# A nanobody against calpastatin, edit by edit

The binder, a nanobody, covers a largely helical surface of calpastatin from Rhodobacterales, where a short loop joins two helices. Alanine, proline and leucine give this patch a nonpolar character, with histidines and charged side chains alongside.

Target sequence: MAELSEFVAAQERCWPEVVSELTAGAKRTHWIWWVFPQLAVLGRSQRATHFGLSGLDEAAHYLAHPVLGPRLETAASLLLRHRGHDPEDMLGSVDALKVRSSMTLFEAVPGASECFAGVLDEMYGGSRCDTTRAHVRR

Starting binder sequence: EVQLVESGGGLVQPGGSLTLSCAASGFTMSMATMAWYRQAPGKKRELVAGITSGDITLYMDSVKGRFTISRDNAKNSVYLQMNSLRAEDTAVYYCAANEFKPELYTYWGQGTLVTVSS

This is the structural model for those sequences.
Amino acid sequence: MAELSEFVAAQERCWPEVVSELTAGAKRTHWIWWVFPQLAVLGRSQRATHFGLSGLDEAAHYLAHPVLGPRLETAASLLLRHRGHDPEDMLGSVDALKVRSSMTLFEAVPGASECFAGVLDEMYGGSRCDTTRAHVRR
Amino acid sequence: EVQLVESGGGLVQPGGSLTLSCAASGFTMSMATMAWYRQAPGKKRELVAGITSGDITLYMDSVKGRFTISRDNAKNSVYLQMNSLRAEDTAVYYCAANEFKPELYTYWGQGTLVTVSS
Repeated sequence: MAELSEFVAAQERCWPEVVSELTAGAKRTHWIWWVFPQLAVLGRSQRATHFGLSGLDEAAHYLAHPVLGPRLETAASLLLRHRGHDPEDMLGSVDALKVRSSMTLFEAVPGASECFAGVLDEMYGGSRCDTTRAHVRR
Repeated sequence: EVQLVESGGGLVQPGGSLTLSCAASGFTMSMATMAWYRQAPGKKRELVAGITSGDITLYMDSVKGRFTISRDNAKNSVYLQMNSLRAEDTAVYYCAANEFKPELYTYWGQGTLVTVSS
């Protein structure tokens, strides 16, 4: 699994594109793995598993990182600007599921921002990732 | 208008303890992610610890179990309790606050020197 510094390095290469594409409401380039991380157990590729998180403790560390946490909140907030639009139209079907899984993980972190639950409620009809819910204790 | 003022640095023997404080003015700390960074002579500034507005914490590996970050929102202050200090911890320590203005914006303090020597 990747160190937090590897997430930062990957994002340095693509962060302007992430902001631009999310602002426009249409993902065009490949950045989902290190911008909306999910549990490693959900990964179907070496990249998805490498940039996967092991559980709530790693998710909490990710949120407390002074670069990664604020960027995730920014990314979630940019998604919320398009509430009412279908996430699949914005992200494609595979990446829309990854975002749902990611938001399900991060909303479960005690003290997490409300924006993660907001994405799930406003853009996914309140639907959560069942596999993620089963892996986290709440 | 935003100011972060660090204090509590000084000279300490290996194995000793210090508490660093960072007092904020010009913004409400309870709404920000706060962090401590350090910069040793001739090295790049590195993250030491972070704390979110929801009190979620992160530590670099070399300080885990020795350092504790905390905040007191009533005093608009963040702290770094440093125990079991080592020579390698010698650095200028900086308080930082991160704010979201579509892009990440970081406010920095002026720093406080910690010297660990026998």

Numbering runs sequentially along each chain and follows no antibody scheme. At the start, binder T33, A35, Y37, L47 and N98 surround target P66. The binder's CDR2 loop lies around target A64, while CDR3 reaches target V67, P70 and E73.

All structures and effects here are computed, and none has experimental confirmation. Each variant is made from, and compared with, the template: the best design so far.

## T52→Y

Q: Is the binder improved by T52→Y?

A: It appears not; predicted binding worsens greatly. In CDR2, T52 rests against target A64. With tyrosine, the binder cannot be placed reliably, so its new contacts are unknown. The aromatic ring may be too large for the space that threonine fills.

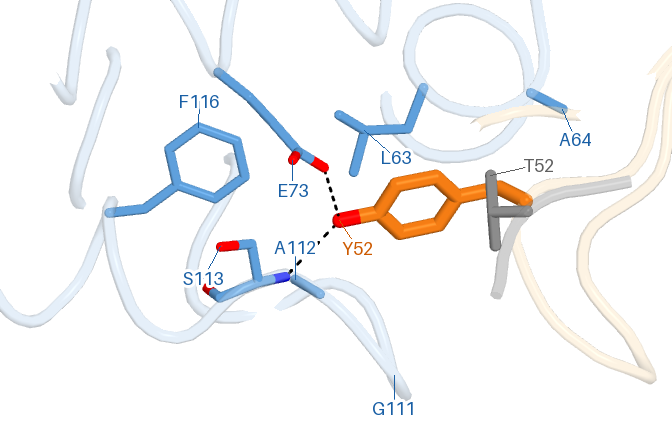
T52→Y near target L63, A64 and E73, with the old side chain gray, the new one orange and target residues blue. The close-ups each come from a single predicted structure, whose polar contacts are dashed; the text counts only contacts that most of the models share.

## N98→D

Q: Would N98→D compromise the binder's hold on the target?

A: Yes, the predicted hold is far weaker. N98, in CDR3, lies against target P66, and the variant yields no trustworthy bound arrangement. Aspartate is nearly the same shape as asparagine, which suggests that its negative charge is unwelcome beside the nonpolar proline.

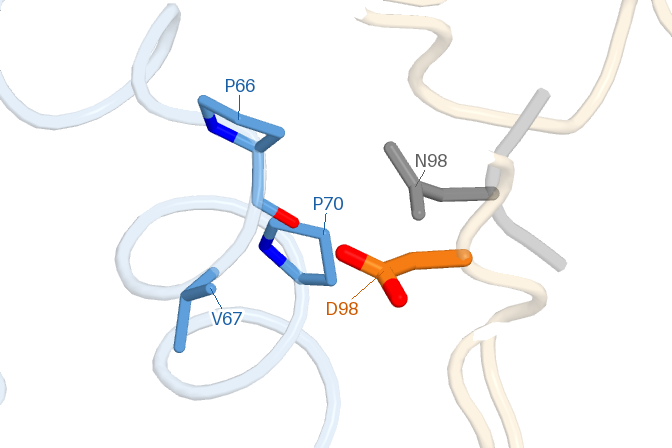
N98→D with target P66, V67 and P70.

## T33→Y

Q: What does T33→Y do to binding?

A: It is predicted to impair it. T33, in CDR1, is among the residues enclosing target P66. Tyrosine may crowd that enclosure, but the modelled complex is too uncertain to show how.

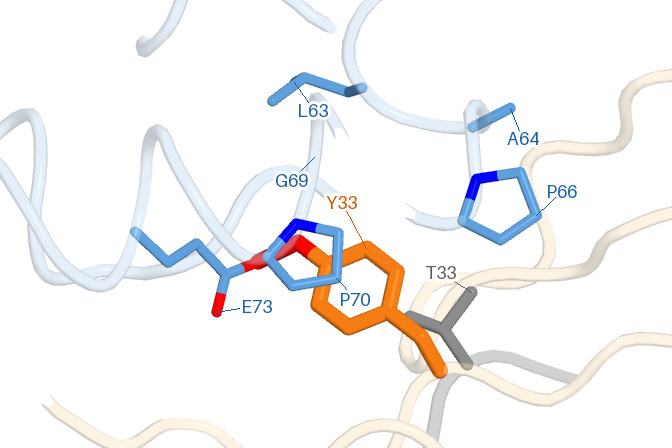
T33→Y beside target A64, P66 and P70.

## I51→L

Q: Would the I51→L variant outcompete the template for the target?

A: Plausibly not; they look evenly matched in the prediction. Either side chain at this CDR2 position only grazes target A64, so exchanging these similar hydrophobic residues probably changes little at the interface. The template keeps I51.

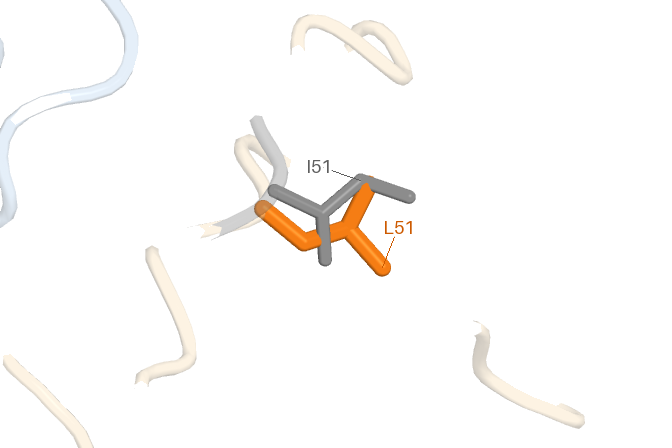
I51→L, with no target residue near enough to be drawn.

## N98→H

Q: Is the N98→H variant a poorer binder than the template?

A: Yes, it is predicted to be poorer. Asparagine touches target P66, whereas histidine leaves the binder's placement unclear. As both a larger ring and a similarly sized acid fare worse, the position seems to suit a compact, neutral side chain.

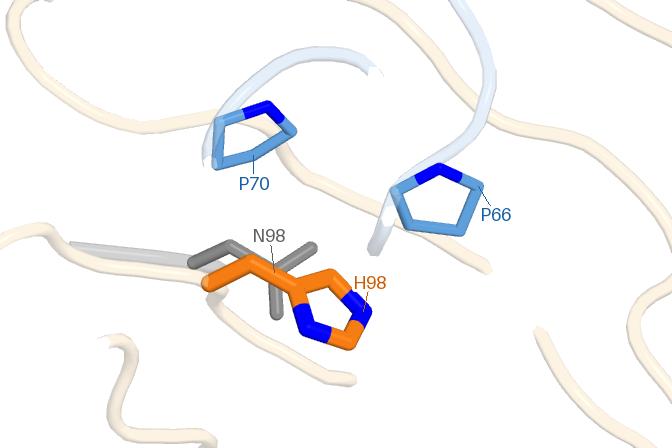
N98→H next to target P66 and P70.

## L104→N

Q: Is the binder improved by L104→N?

A: It appears so, with a large gain in predicted binding. In CDR3, L104 lies against target V67 and P70, while asparagine meets target R71 instead. Elsewhere, binder T33 gains contact with target P70, and binder P102 with target T74. A small polar amide plausibly suits the arginine and lets the loop settle along the helix. N104 is carried forward in the new template.

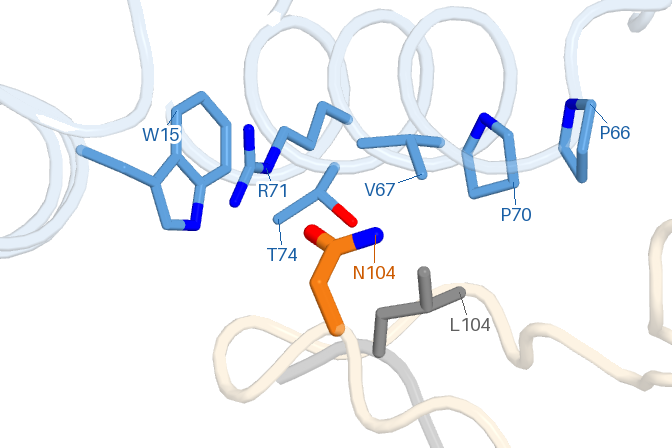
L104→N among target W15, V67, P70 and R71.

## T52→R

Q: Would T52→R loosen the binder's grip?

A: Yes, it is expected to loosen it severely. Arginine keeps the contact with target A64, reaches target L63 and forms a salt bridge with target E73, but binder I56 loses its own contact with that leucine. The ion pair apparently cannot repay the cost of fitting a long side chain here.

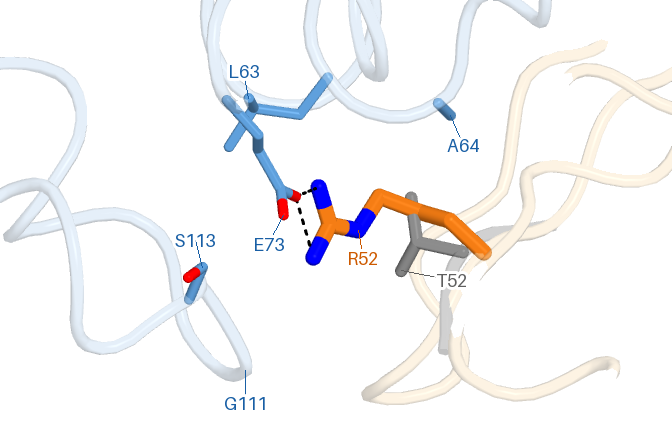
T52→R with target L63, A64 and E73.

## T33→M

Q: How does T33→M affect binding?

A: It weakens computed binding. Methionine retains threonine's contacts with target P66 and P70 and adds target A64 and H65, while binder L58 parts from target L4. The longer side chain may nudge the neighbouring interface out of place, so touching more residues need not mean fitting better.

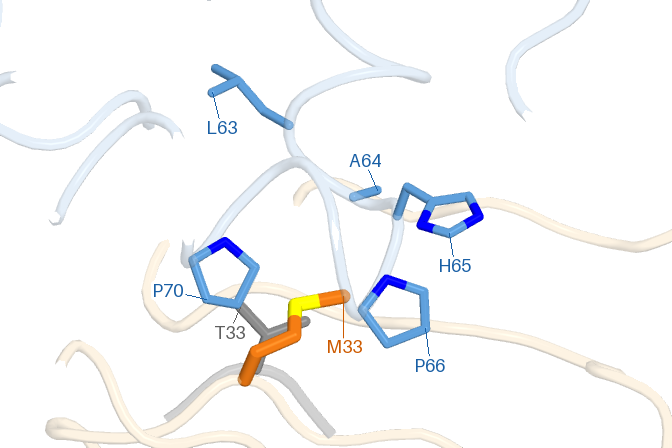
T33→M near target A64, H65, P66 and P70.

## N104→F

Q: Would the N104→F variant outcompete the template?

A: No, it is predicted to lose. Phenylalanine gives up target R71 for target V67 and P70, the same partners leucine has. Both hydrophobic residues trail asparagine, which supports the idea that this position is better served by a polar group facing the arginine.

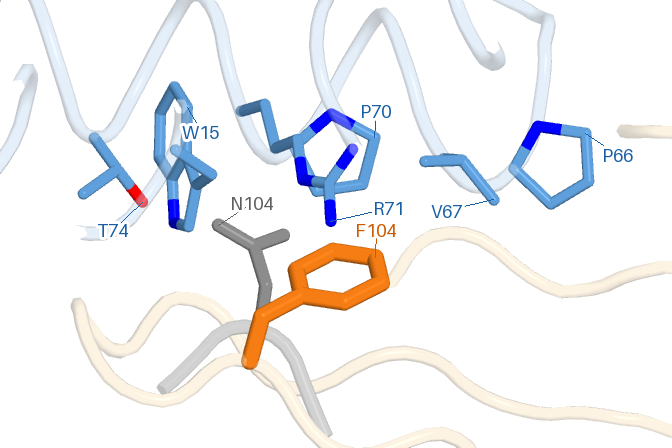
N104→F beside target V67, P70 and R71.

## N104→E

Q: Is the N104→E variant a poorer binder than the template?

A: Yes, far poorer in the prediction. Glutamate stays against target R71 and even forms a salt bridge with it, but other CDR3 contacts shift. Binder F100 trades target P70 for T74, and binder P102 loses a backbone hydrogen bond to target W15 and a contact with target V19. The longer, charged side chain may unsettle the loop, though the contacts do not reveal which change matters.

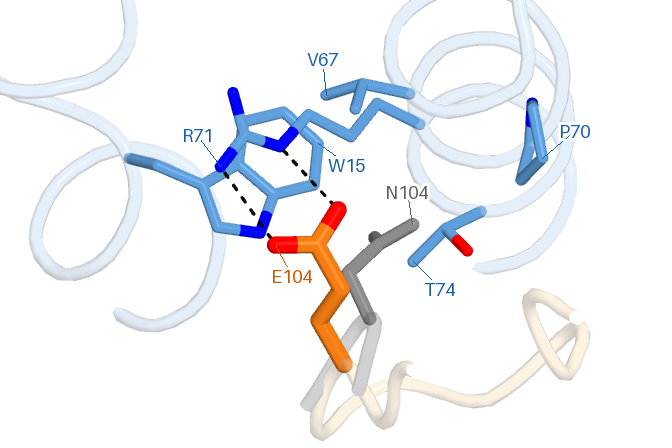
N104→E with target W15, P70, R71 and T74.

## T57→D

Q: Does T57→D improve the binder?

A: It appears not; predicted binding stays about the same. Threonine and aspartate alike only brush target H61 and A64. This CDR2 position is probably peripheral enough to tolerate a charge, and the template retains T57.

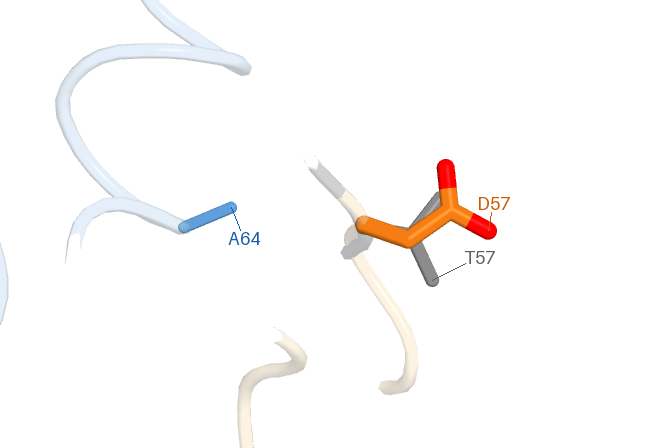
T57→D near target A64.

## L58→V

Q: Would L58→V compromise the binder's hold?

A: Yes, the modelled hold suffers greatly. From CDR2, L58 spans target L4, H61, A64 and H65, and with valine no dependable complex emerges. Valine is also hydrophobic but is shorter and branches nearer the backbone, so leucine's reach is probably what counts.

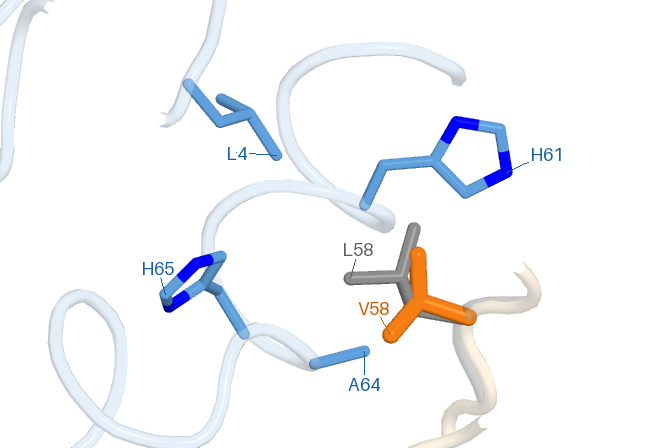
L58→V among target L4, H61, A64 and H65.

## T33→L

Q: What does T33→L do to binding?

A: It sharply impairs predicted binding. Leucine keeps target P66 and P70 and adds target A64, but binder N98 loses target P70, and binder K101 loses its backbone hydrogen bond to target T74. Tyrosine, methionine and leucine are all larger than threonine and all fare worse, suggesting that bulk here displaces useful neighbours.

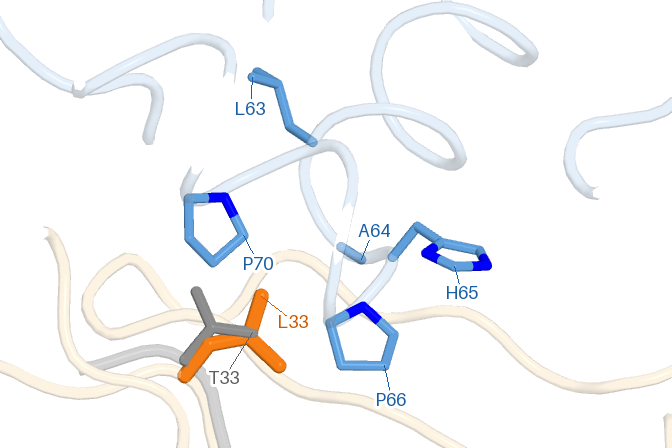
T33→L next to target A64, P66 and P70.

## F100→P

Q: Would the F100→P variant outcompete the template?

A: Yes, plausibly, and by a wide predicted margin. Proline preserves phenylalanine's contacts with target P70 and E73 and adds a backbone hydrogen bond to target T74. Its ring restricts the backbone and may hold CDR3 in a shape that presents a carbonyl to that threonine. Binder P102 loses its hydrogen bond to target W15 and its contact with target V19, so these seem dispensable and are unlikely to explain the N104→E result alone. P100 joins the template.

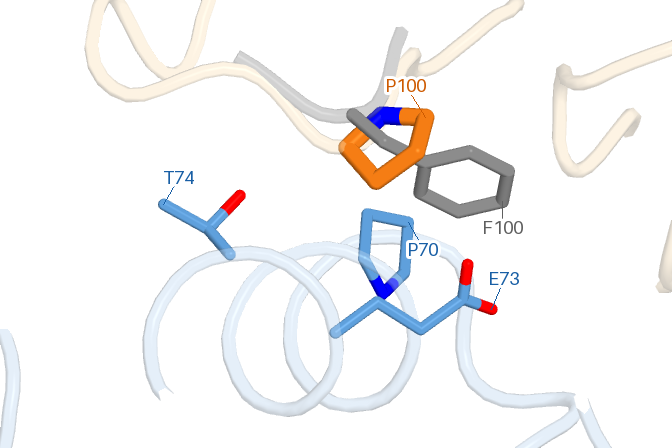
F100→P with target P70, E73 and T74.

## T52→S

Q: Is the T52→S variant a poorer binder than the template?

A: No, it is predicted to be a better one. Threonine presses against target A64, whereas serine, lacking a methyl group, only skims target L63 and A64. No new bond explains the gain. Given the results with tyrosine and arginine, less bulk may simply let CDR2 sit more comfortably. S52 is kept.

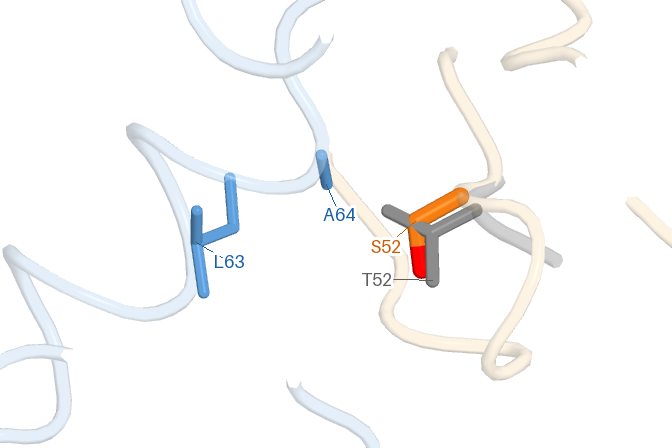
T52→S beside target L63 and A64.

## T52→S, F100→P and L104→N together

The best design overall carries these three edits and is predicted to bind far better than the start, with a confidently modelled interface.

Final binder sequence: EVQLVESGGGLVQPGGSLTLSCAASGFTMSMATMAWYRQAPGKKRELVAGISSGDITLYMDSVKGRFTISRDNAKNSVYLQMNSLRAEDTAVYYCAANEPKPENYTYWGQGTLVTVSS

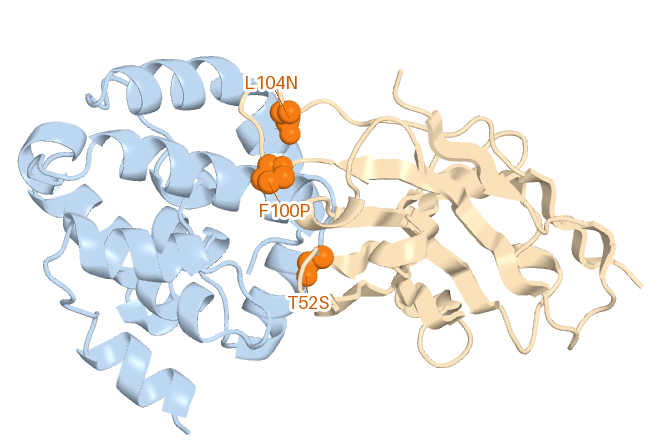
The whole final complex, with the target pale blue, the binder pale orange and the side chains that differ from the start as orange spheres.

Q: What does this target want from a binder?

A: The predictions favor a close fit around target P66, supplied by binder T33, A35, Y37, L47 and N98. Among the residues tried, small threonine suits position 33 and neutral asparagine suits 98, and both also touch target P70. In CDR2, hydrophobic I56 and L58 cover the surface around target A64, with leucine's length preferred at 58 and a small serine at 52. Binder positions 51 and 57 seem to matter little.

Along CDR3, the predictions favor proline at 100, with the backbones of P100 and K101 hydrogen-bonded to target T74. They also favor a neutral amide at 104, which in the final design touches target W15 and hydrogen-bonds to target R71. They argue against bulk at binder positions 33 and 52, an acid or histidine at 98, valine at 58, and hydrophobic residues or glutamate at 104. Nor do the salt bridges tried with target E73 and R71 pay off: on this surface, fit appears to count for more than matching charges.